# A nanobody against the pentapeptide repeat protein MfpA

The surface covered by this nanobody lies toward the amino terminus of MfpA, a pentapeptide repeat protein from Pedobacter sp. Short strands, loops and a small helical stretch there present a mixture of charged, polar and hydrophobic side chains.

Target sequence: MNSNYVADKSFEKTDFRTIGLPSGEYEACRFTDCDFSECDFSNFSFTDCEFVDSNLSLVKLIYTGFRDVRFTCCKMMGLHFDQCNDFGLSFSFDKCVLDQSVFFRKKLKKIIFKNCQLK

Starting nanobody: QVQLQESGGGLVQPGGSLRLSCAASGSISSLGPMGWYRQPPGKQREWVATIFSNGTIFYADSVKGRFAISRDNAKNTVYLQMNDLKPEDTAVYYCNAGRRSDGSWGQGTQVTVSS

This is the structural model for those sequences.
């Protein structure tokens, strides 16, 4: 599988449910008002990325890398973070809805939750 | 509703070139990403290339280095320059405006690469 490398780009107001986000490594990217619901992020890598006002509910996260990723005002229901790549795993959530999401129990030390809904 | 019209297809010899156009019209407030897909004879439709409004471009591996997608936002038109065409590029080519895949496809334009 040939992966894409994308750096320093902003994606806004995009419905990715139809076209999908291409598989690859995303560095220093910002996704604002995007709909990724039910997309497949398996084997993606996100570093120093920010998701704002976006819907990531039911996204597949099998071996997905998150390093220094921030989620703000995101709808993130039904996510399996325990399936992520745990190498360098770090992310934070501010004003997110995380209902029905699963986290890796022994690797939560660097996860920051602020004003989030978790069921 | 956005309406899409593809054009520019035809019959070419291997190694030849074609430029496809996709003009968008209708109720357009913002088109978002635009892309090309193709359906080879007897096969499922497959993705070819996507161009985002921020200028980011992605290609399928089979066309990297041979095809170039571009966009004219003033005309709401996306182009696909196809170079070094091969028989396996024979297909009906469709454009899509990053919307759901229901009625957002045009009729397509036939590209045939044959000796």
């Amino acid at each position: 599988m040939n992966s894409n490398y994308v750096a320093d780009k902003s994606f806004e107001k995009t419905d990715f449910r139809t076209i999908g986000l291409p598989s690859g490594e995303y560095e220093a990217c910002r996704f604002t008002d995007c709909d990724f619901s039910e997309c497949d992020f398996s084997n993606f890598s996100f570093t120093d990325c920010e998701f704002v006002d976006s819907n990531l509910s039911l996204v597949k996260l099998i071996y997905t890398g998150f390093r220094d990723v921030r989620f703000t005002c995101c709808k993130m229901m039904g996510l399996h973070f325990d399936q992520c790549n745990d190498f360098g795993l770090s992310f934070s959530f501010d004003k997110c809805v995380l209902d029905q999401s699963v986290f890796f129990r022994k690797k939560l030390k660097k996860i920051i939750f602020k004003n989030c809904q978790l069921k | 509703q956005v309406q899409l019209q593809e054009s520019g297809g035809g019959l070419v010899q291997p190694g030849g070139s074609l430029r496809l156009s996709c003009a968008a019209s209708g109720s357009i407030s913002s088109l978002g990403p635009m892309g090309w897909y193709r359906q080879p004879p007897g096969k499922q439709r497959e993705w070819v290339a996507t161009i985002f409004s921020n200028g980011t471009i992605f290609y399928a591996d089979s066309v990297k280095g041979r095809f170039a997608i571009s966009r004219d936002n003033a005309k709401n038109t996306v182009y696909l320059q196809m170079n070094d065409l091969k028989p396996e590029d024979t297909a009906v080519y469709y454009c899509n405006a990053g919307r759901r895949s229901d009625g957002s496809w045009g009729q397509g334009t036939q590209v045939t690469v044959s000796s």

All structures and binding effects described here were predicted by computation, and none was measured. Each mutant was made from, and compared with, the best design so far, called the parent. Residues belong to the nanobody unless assigned to the target, and CDR1, CDR2 and CDR3 are its binding loops, numbered sequentially along the chain.

(1) The first mutant changed Pro33 to Ile in CDR1 and Gly98 to Ala in CDR3. The starting nanobody could not be placed reliably on the target, so neither residue had known partners. The mutant ranked lower. Its placement was also uncertain, leaving no structural explanation.

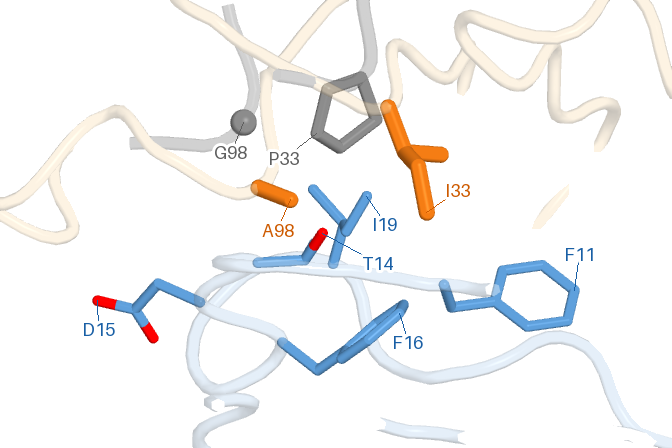
Pro33 to Ile and Gly98 to Ala near target Thr14, Asp15 and Ile19, with old side chains gray, new ones orange and target residues blue. Dashes in these pictures mark polar contacts in a single prediction; the description keeps to bonds found in a majority of the models.

(2) Thr56 to Ala in CDR2 was paired with Arg99 to Asn in CDR3, again at positions without assigned contacts. This pair ranked below the parent. A hydroxyl and a positive charge were gone, but no dependable model showed whether either mattered.

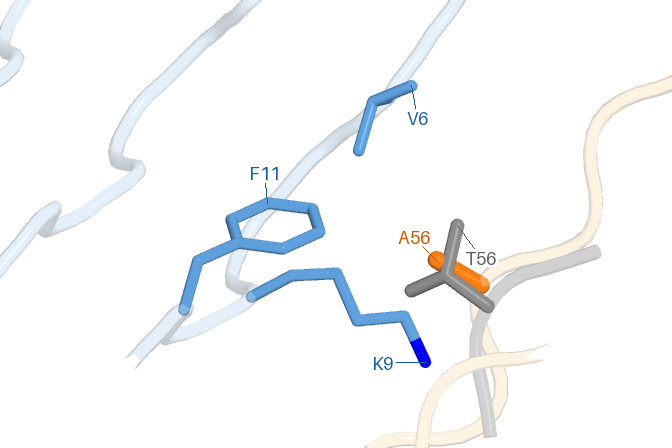
Thr56 to Ala beside target Val6, Lys9 and Phe11.

(3) Thr56 to Glu and Phe58 to Glu put acids at two CDR2 positions whose partners were unknown. The ranking fell. No clear binding mode emerged, though the added charge or the lost aromatic ring may have been unfavorable.

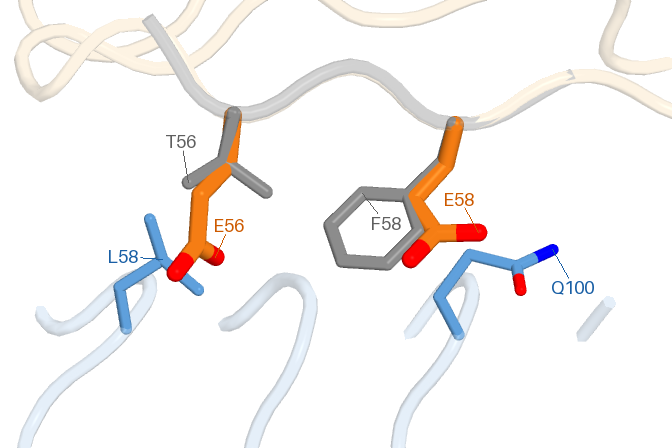
Thr56 to Glu and Phe58 to Glu near target Leu58 and Gln100, with the parent superposed on the mutant's pose.

(4) Pro33 to Arg and Phe58 to Ile also replaced residues with no established contacts. The mutant ranked lower, and the starting design remained the parent. The complex was still too uncertain to interpret.

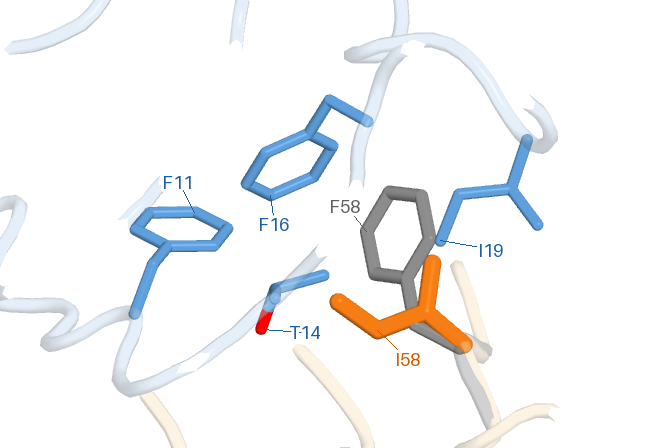
Phe58 to Ile near target Phe11, Phe16 and Ile19, with the parent superposed on the mutant's pose.

(5) Thr56 to Val, Gly98 to Ser and Asp102 to Ser altered CDR2 and CDR3 of the still unplaced parent. This mutant ranked higher and became the parent. It had a credible pose, with Val56 against target Lys9 and Phe11 and a main-chain hydrogen bond between Ser98 and target Asp15; Ser102 made no lasting contact. Exchanging a hydroxyl for a methyl probably suited the target's aromatic ring, and removing an acid may have eased the approach to target Asp15, but the contributions could not be separated.

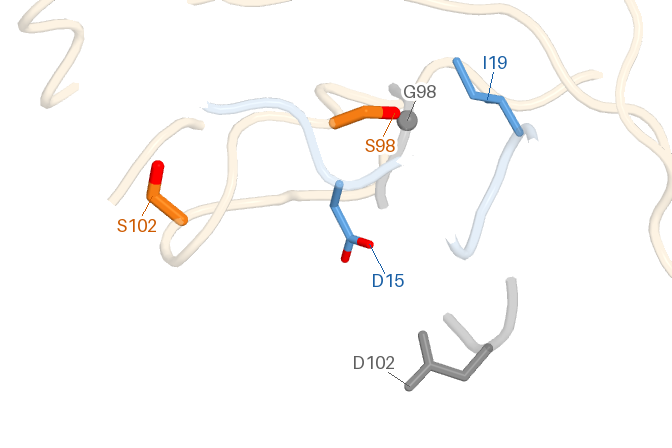
Gly98 to Ser and Asp102 to Ser with target Asp15 and Ile19.

(6) Leu31 to Ile, Ser53 to Asn and Asn54 to Ser came next. Of the old residues, only Asn54 steadily engaged the target, hydrogen bonding to the backbone of its Ser10. The mutant ranked far lower. It could no longer be placed with confidence, perhaps because serine was too short to keep that bond.

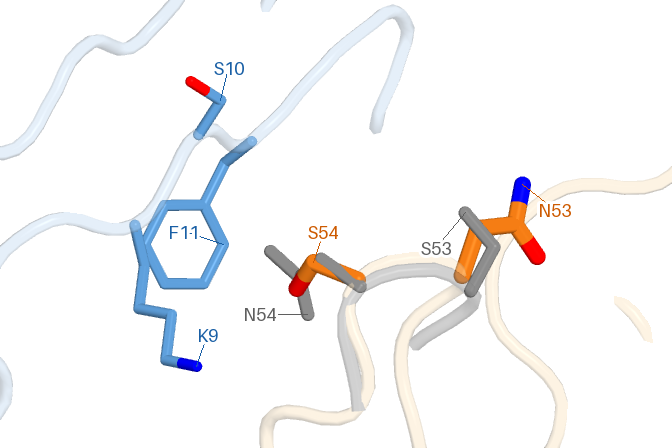
Ser53 to Asn and Asn54 to Ser beside target Lys9, Ser10 and Phe11.

(7) This mutant combined Phe58 to Met, Ser98 to Leu and Arg100 to Thr. Phe58 had rested on target Asn4, Val6 and Pro22, and Ser98 had bonded to target Asp15. Arg100 had lain against target Lys13, Cys34 and Asp35 and formed a salt bridge with target Asp33. The combination ranked lower. The defined pose disappeared, plausibly through loss of the ring's packing or the charge pair.

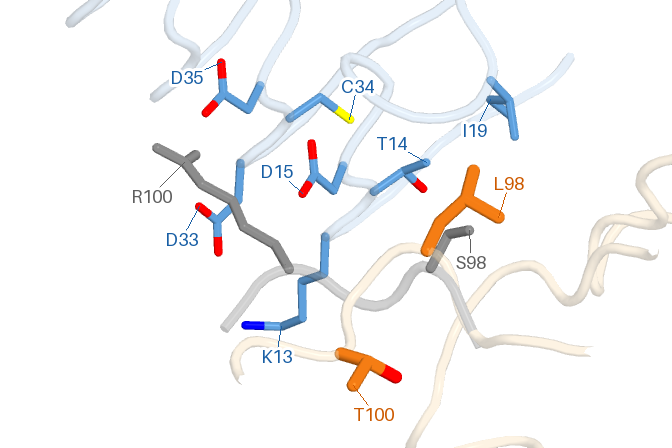
Ser98 to Leu and Arg100 to Thr, superposed on the parent's pose, near target Lys13, Asp15, Asp33 and Asp35.

(8) Leu31 to Ile and Ser53 to Asn returned, now with Pro33 to Ala. Only Pro33 had a steady partner, target Thr14. The mutant ranked higher, and all three mutations were kept. Ala33 merely grazed target Thr14 and Ile19, and the other two stayed clear. Nearby, Asn54 gained packing against target Ser10, and Arg99 took over the main-chain pairing with target Asp15, to whose backbone Ser98 still bonded. Removing proline may have let the loops settle. The result also pointed to Asn54 to Ser as the likely liability in mutant 6.

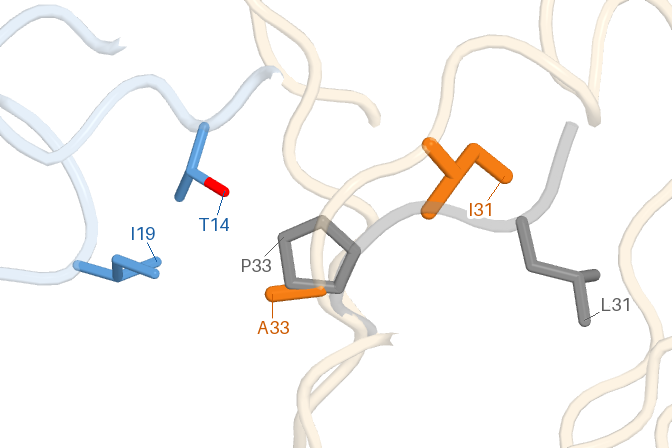
Leu31 to Ile and Pro33 to Ala with target Thr14 and Ile19.

(9) Met34 to Glu, Ser101 to Glu and Ser102 to Ala were made together. Met34 had no steady target contact, and both serines only brushed target Asp15, Ser101 also target Arg17. The ranking was about level, and the parent was retained. The new residues were equally peripheral, which probably explained the tolerance.

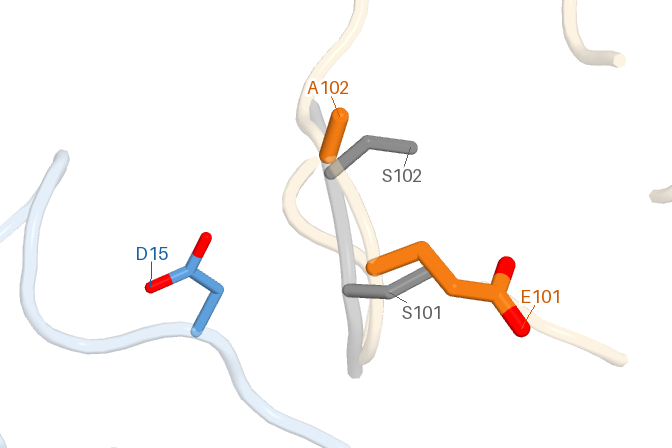
Ser101 to Glu and Ser102 to Ala beside target Asp15.

(10) The next mutations were Val56 to Leu, Ser98 to Glu and Arg100 to Tyr. Val56 had contacted target Lys9 and Phe11, Ser98 target Asp15 and Ile19, and Arg100 target Lys13 and Asp33. The ranking dropped steeply. No reliable pose remained; an acid near target Asp15 and the loss of the salt bridge were both plausible causes.

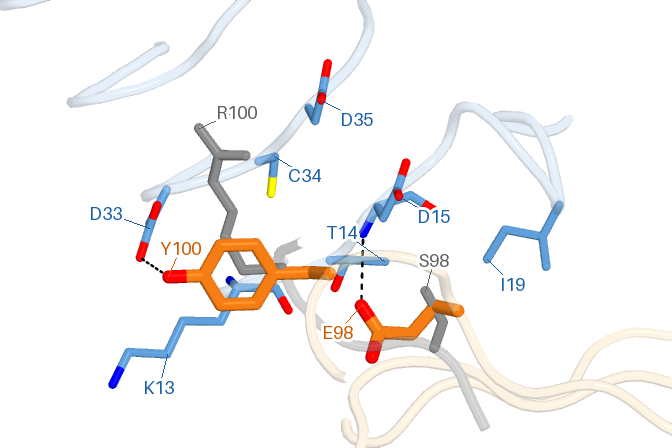
Ser98 to Glu and Arg100 to Tyr near target Asp15, Ile19, Asp33 and Asp35.

(11) Val56 to Ile and Ser98 to Asn revisited the residues facing target Lys9 and Phe11 and target Asp15 and Ile19, respectively. The mutant ranked above the parent and replaced it. Ile56 additionally reached target Val6. Asn98 kept the bond to the backbone of target Asp15 and added one to target Thr18, while Arg99 lost its main-chain bond. Either the larger hydrophobic contact or the amide's ability to bridge two partners could have accounted for the gain.

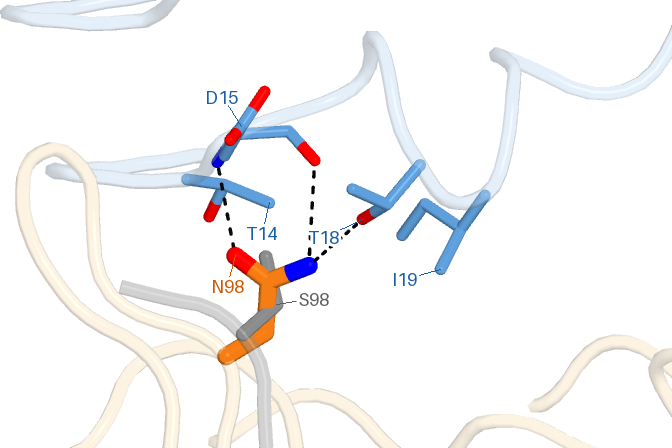
Ser98 to Asn with target Asp15, Thr18 and Ile19.

(12) Ile56 to Val was combined with Gly103 to Ser. Ile56 had touched target Val6, Lys9 and Phe11, whereas Gly103 had no regular partner. Ranking higher, this mutant became the parent. Val56 gave up target Val6, Ser103 lightly met target Thr18, and Arg100 gained a salt bridge with target Asp35. Serine may have helped by restraining CDR3, although it was not tested alone.

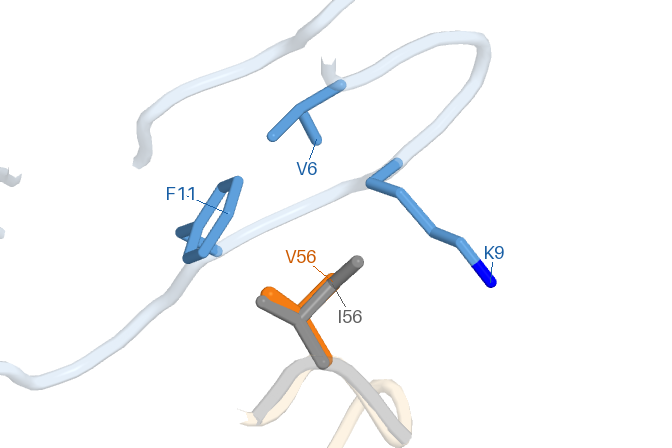
Ile56 to Val beside target Val6, Lys9 and Phe11.

(13) Asn53 to Arg, Asn54 to Phe and Asn98 to Gln followed. Asn53 had skimmed target Glu12, Asn54 had lain along target Lys9 to Phe11, and Asn98 had bridged target Asp15 and Thr18. The mutant ranked far below the parent. Arg53 formed a salt bridge with target Glu12 but sat near the like charge of target Lys13. Phe54 and Gln98 lacked the bonds to the backbone of target Ser10 and Asp15, and new hydrogen bonds elsewhere apparently did not compensate.

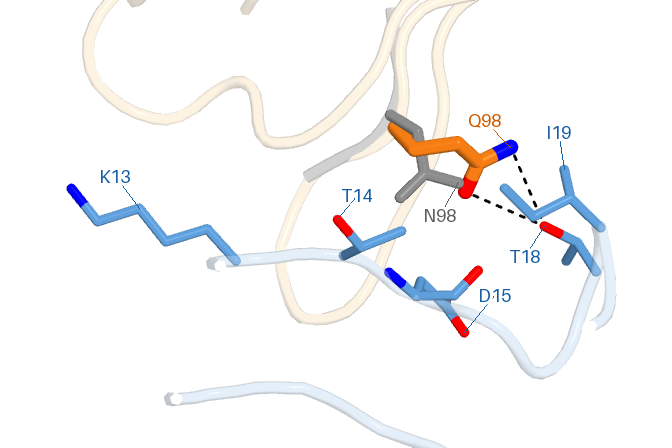
Asn98 to Gln near target Asp15, Thr18 and Ile19.

(14) CDR2 received Phe52 to Val, Asn54 to Gln and Phe58 to Leu. Phe52 had covered target Phe11, Phe16 and Ile19, Asn54 had bonded to target Ser10, and Phe58 had covered target Asn4, Val6 and Pro22. A much lower ranking resulted. The placement became uncertain, perhaps because smaller aliphatic groups could not fill in for the rings, or because the longer amide missed its partner.

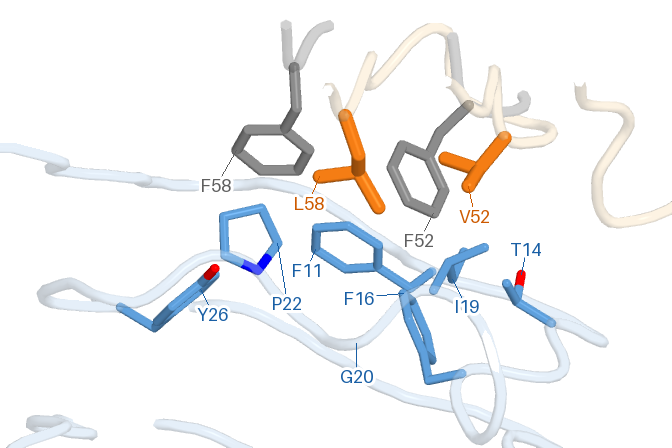
Phe52 to Val and Phe58 to Leu with target Phe11, Phe16, Ile19 and Pro22.

(15) Gly32 to Asp accompanied Arg100 to Lys. Gly32 had only skirted target Glu12 to Thr14, while Arg100 had paired with target Asp33 and Asp35. This mutant ranked far lower. Asp32 hydrogen bonded to target Thr14 but lay against another acid, target Glu12. Lys100 kept the salt bridge to target Asp33 but lost the bond to its backbone and the bridge to target Asp35. Charge repulsion, the loss of arginine's broad guanidinium group, or both may have been responsible.

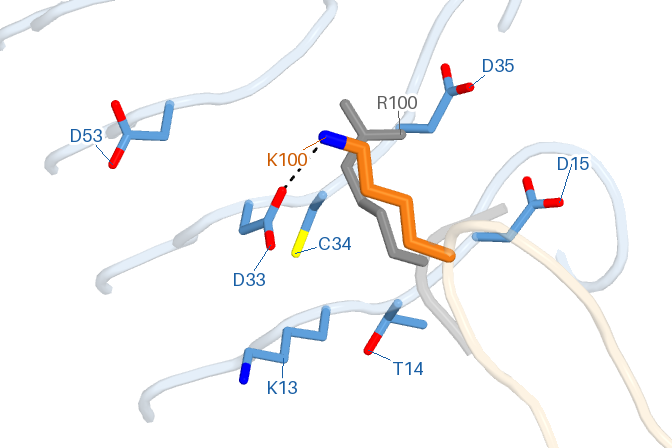
Arg100 to Lys near target Lys13, Asp33, Cys34 and Asp35.

(16) CDR3 received Asn98 to Ser, Arg99 to Gln and Ser101 to Tyr. Asn98 had linked target Asp15 and Thr18, Arg99 had regained its main-chain bond to target Asp15, and Ser101 was peripheral. The ranking fell sharply. Ser98 held the backbone of target Asp15 and touched target Ile19 but lacked the bond to target Thr18; Gln99 and Tyr101 kept their predecessors' contacts. The missing bond or positive charge may have mattered, though such modest contact changes hardly explained so large a fall.

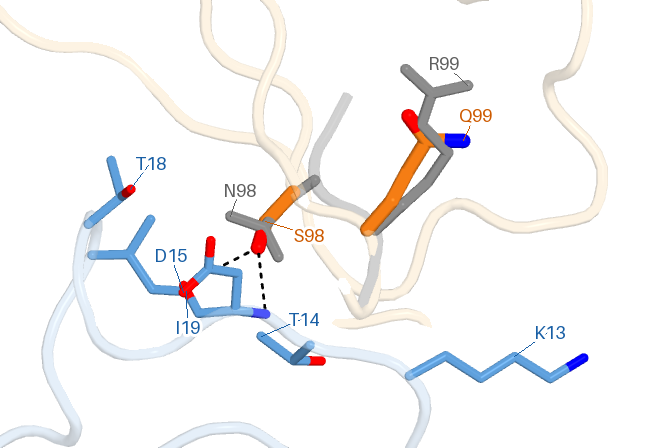
Asn98 to Ser and Arg99 to Gln with target Lys13, Asp15, Thr18 and Ile19.

The best design was mutant 12, which ranked far higher than the start and had a moderately confident predicted interface. It carried Leu31 to Ile, Pro33 to Ala, Ser53 to Asn, Thr56 to Val, Gly98 to Asn, Asp102 to Ser and Gly103 to Ser.

Final nanobody: QVQLQESGGGLVQPGGSLRLSCAASGSISSIGAMGWYRQPPGKQREWVATIFNNGVIFYADSVKGRFAISRDNAKNTVYLQMNDLKPEDTAVYYCNANRRSSSSWGQGTQVTVSS

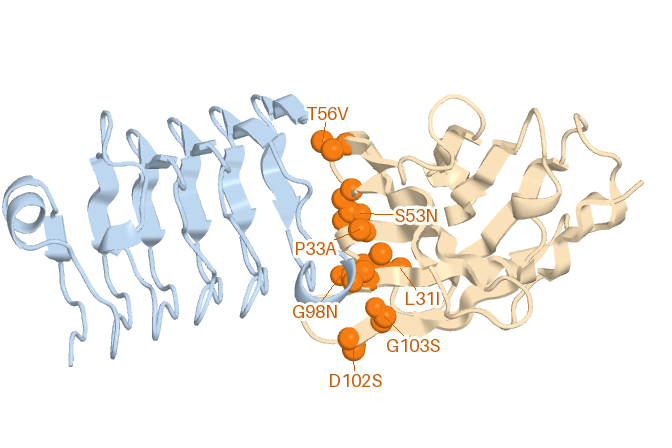
The final complex, with the target pale blue, the nanobody pale orange and side chains that differ from the start as orange spheres.

The predictions favored a binder that met this surface with two kinds of chemistry. In CDR2, aromatic rings at 52 and 58 and a beta-branched hydrophobic residue at 56 covered the patch around target Val6, Phe11, Phe16, Ile19 and Pro22, while Asn54 held the backbone of target Ser10. In CDR3, a short amide at 98 bridged target Asp15 and Thr18, the main chain at 99 and 100 paired with the target's, and Arg100 engaged target Asp33 and Asp35. Positions 101 and 102 appeared more permissive.

The predictions disfavored mutants with acids at 32, 56, 58 or 98, and every mutant that replaced Phe52, Asn54, Phe58, Arg99 or Arg100, even conservatively. Because mutations always came in groups, each of these preferences remains an inference.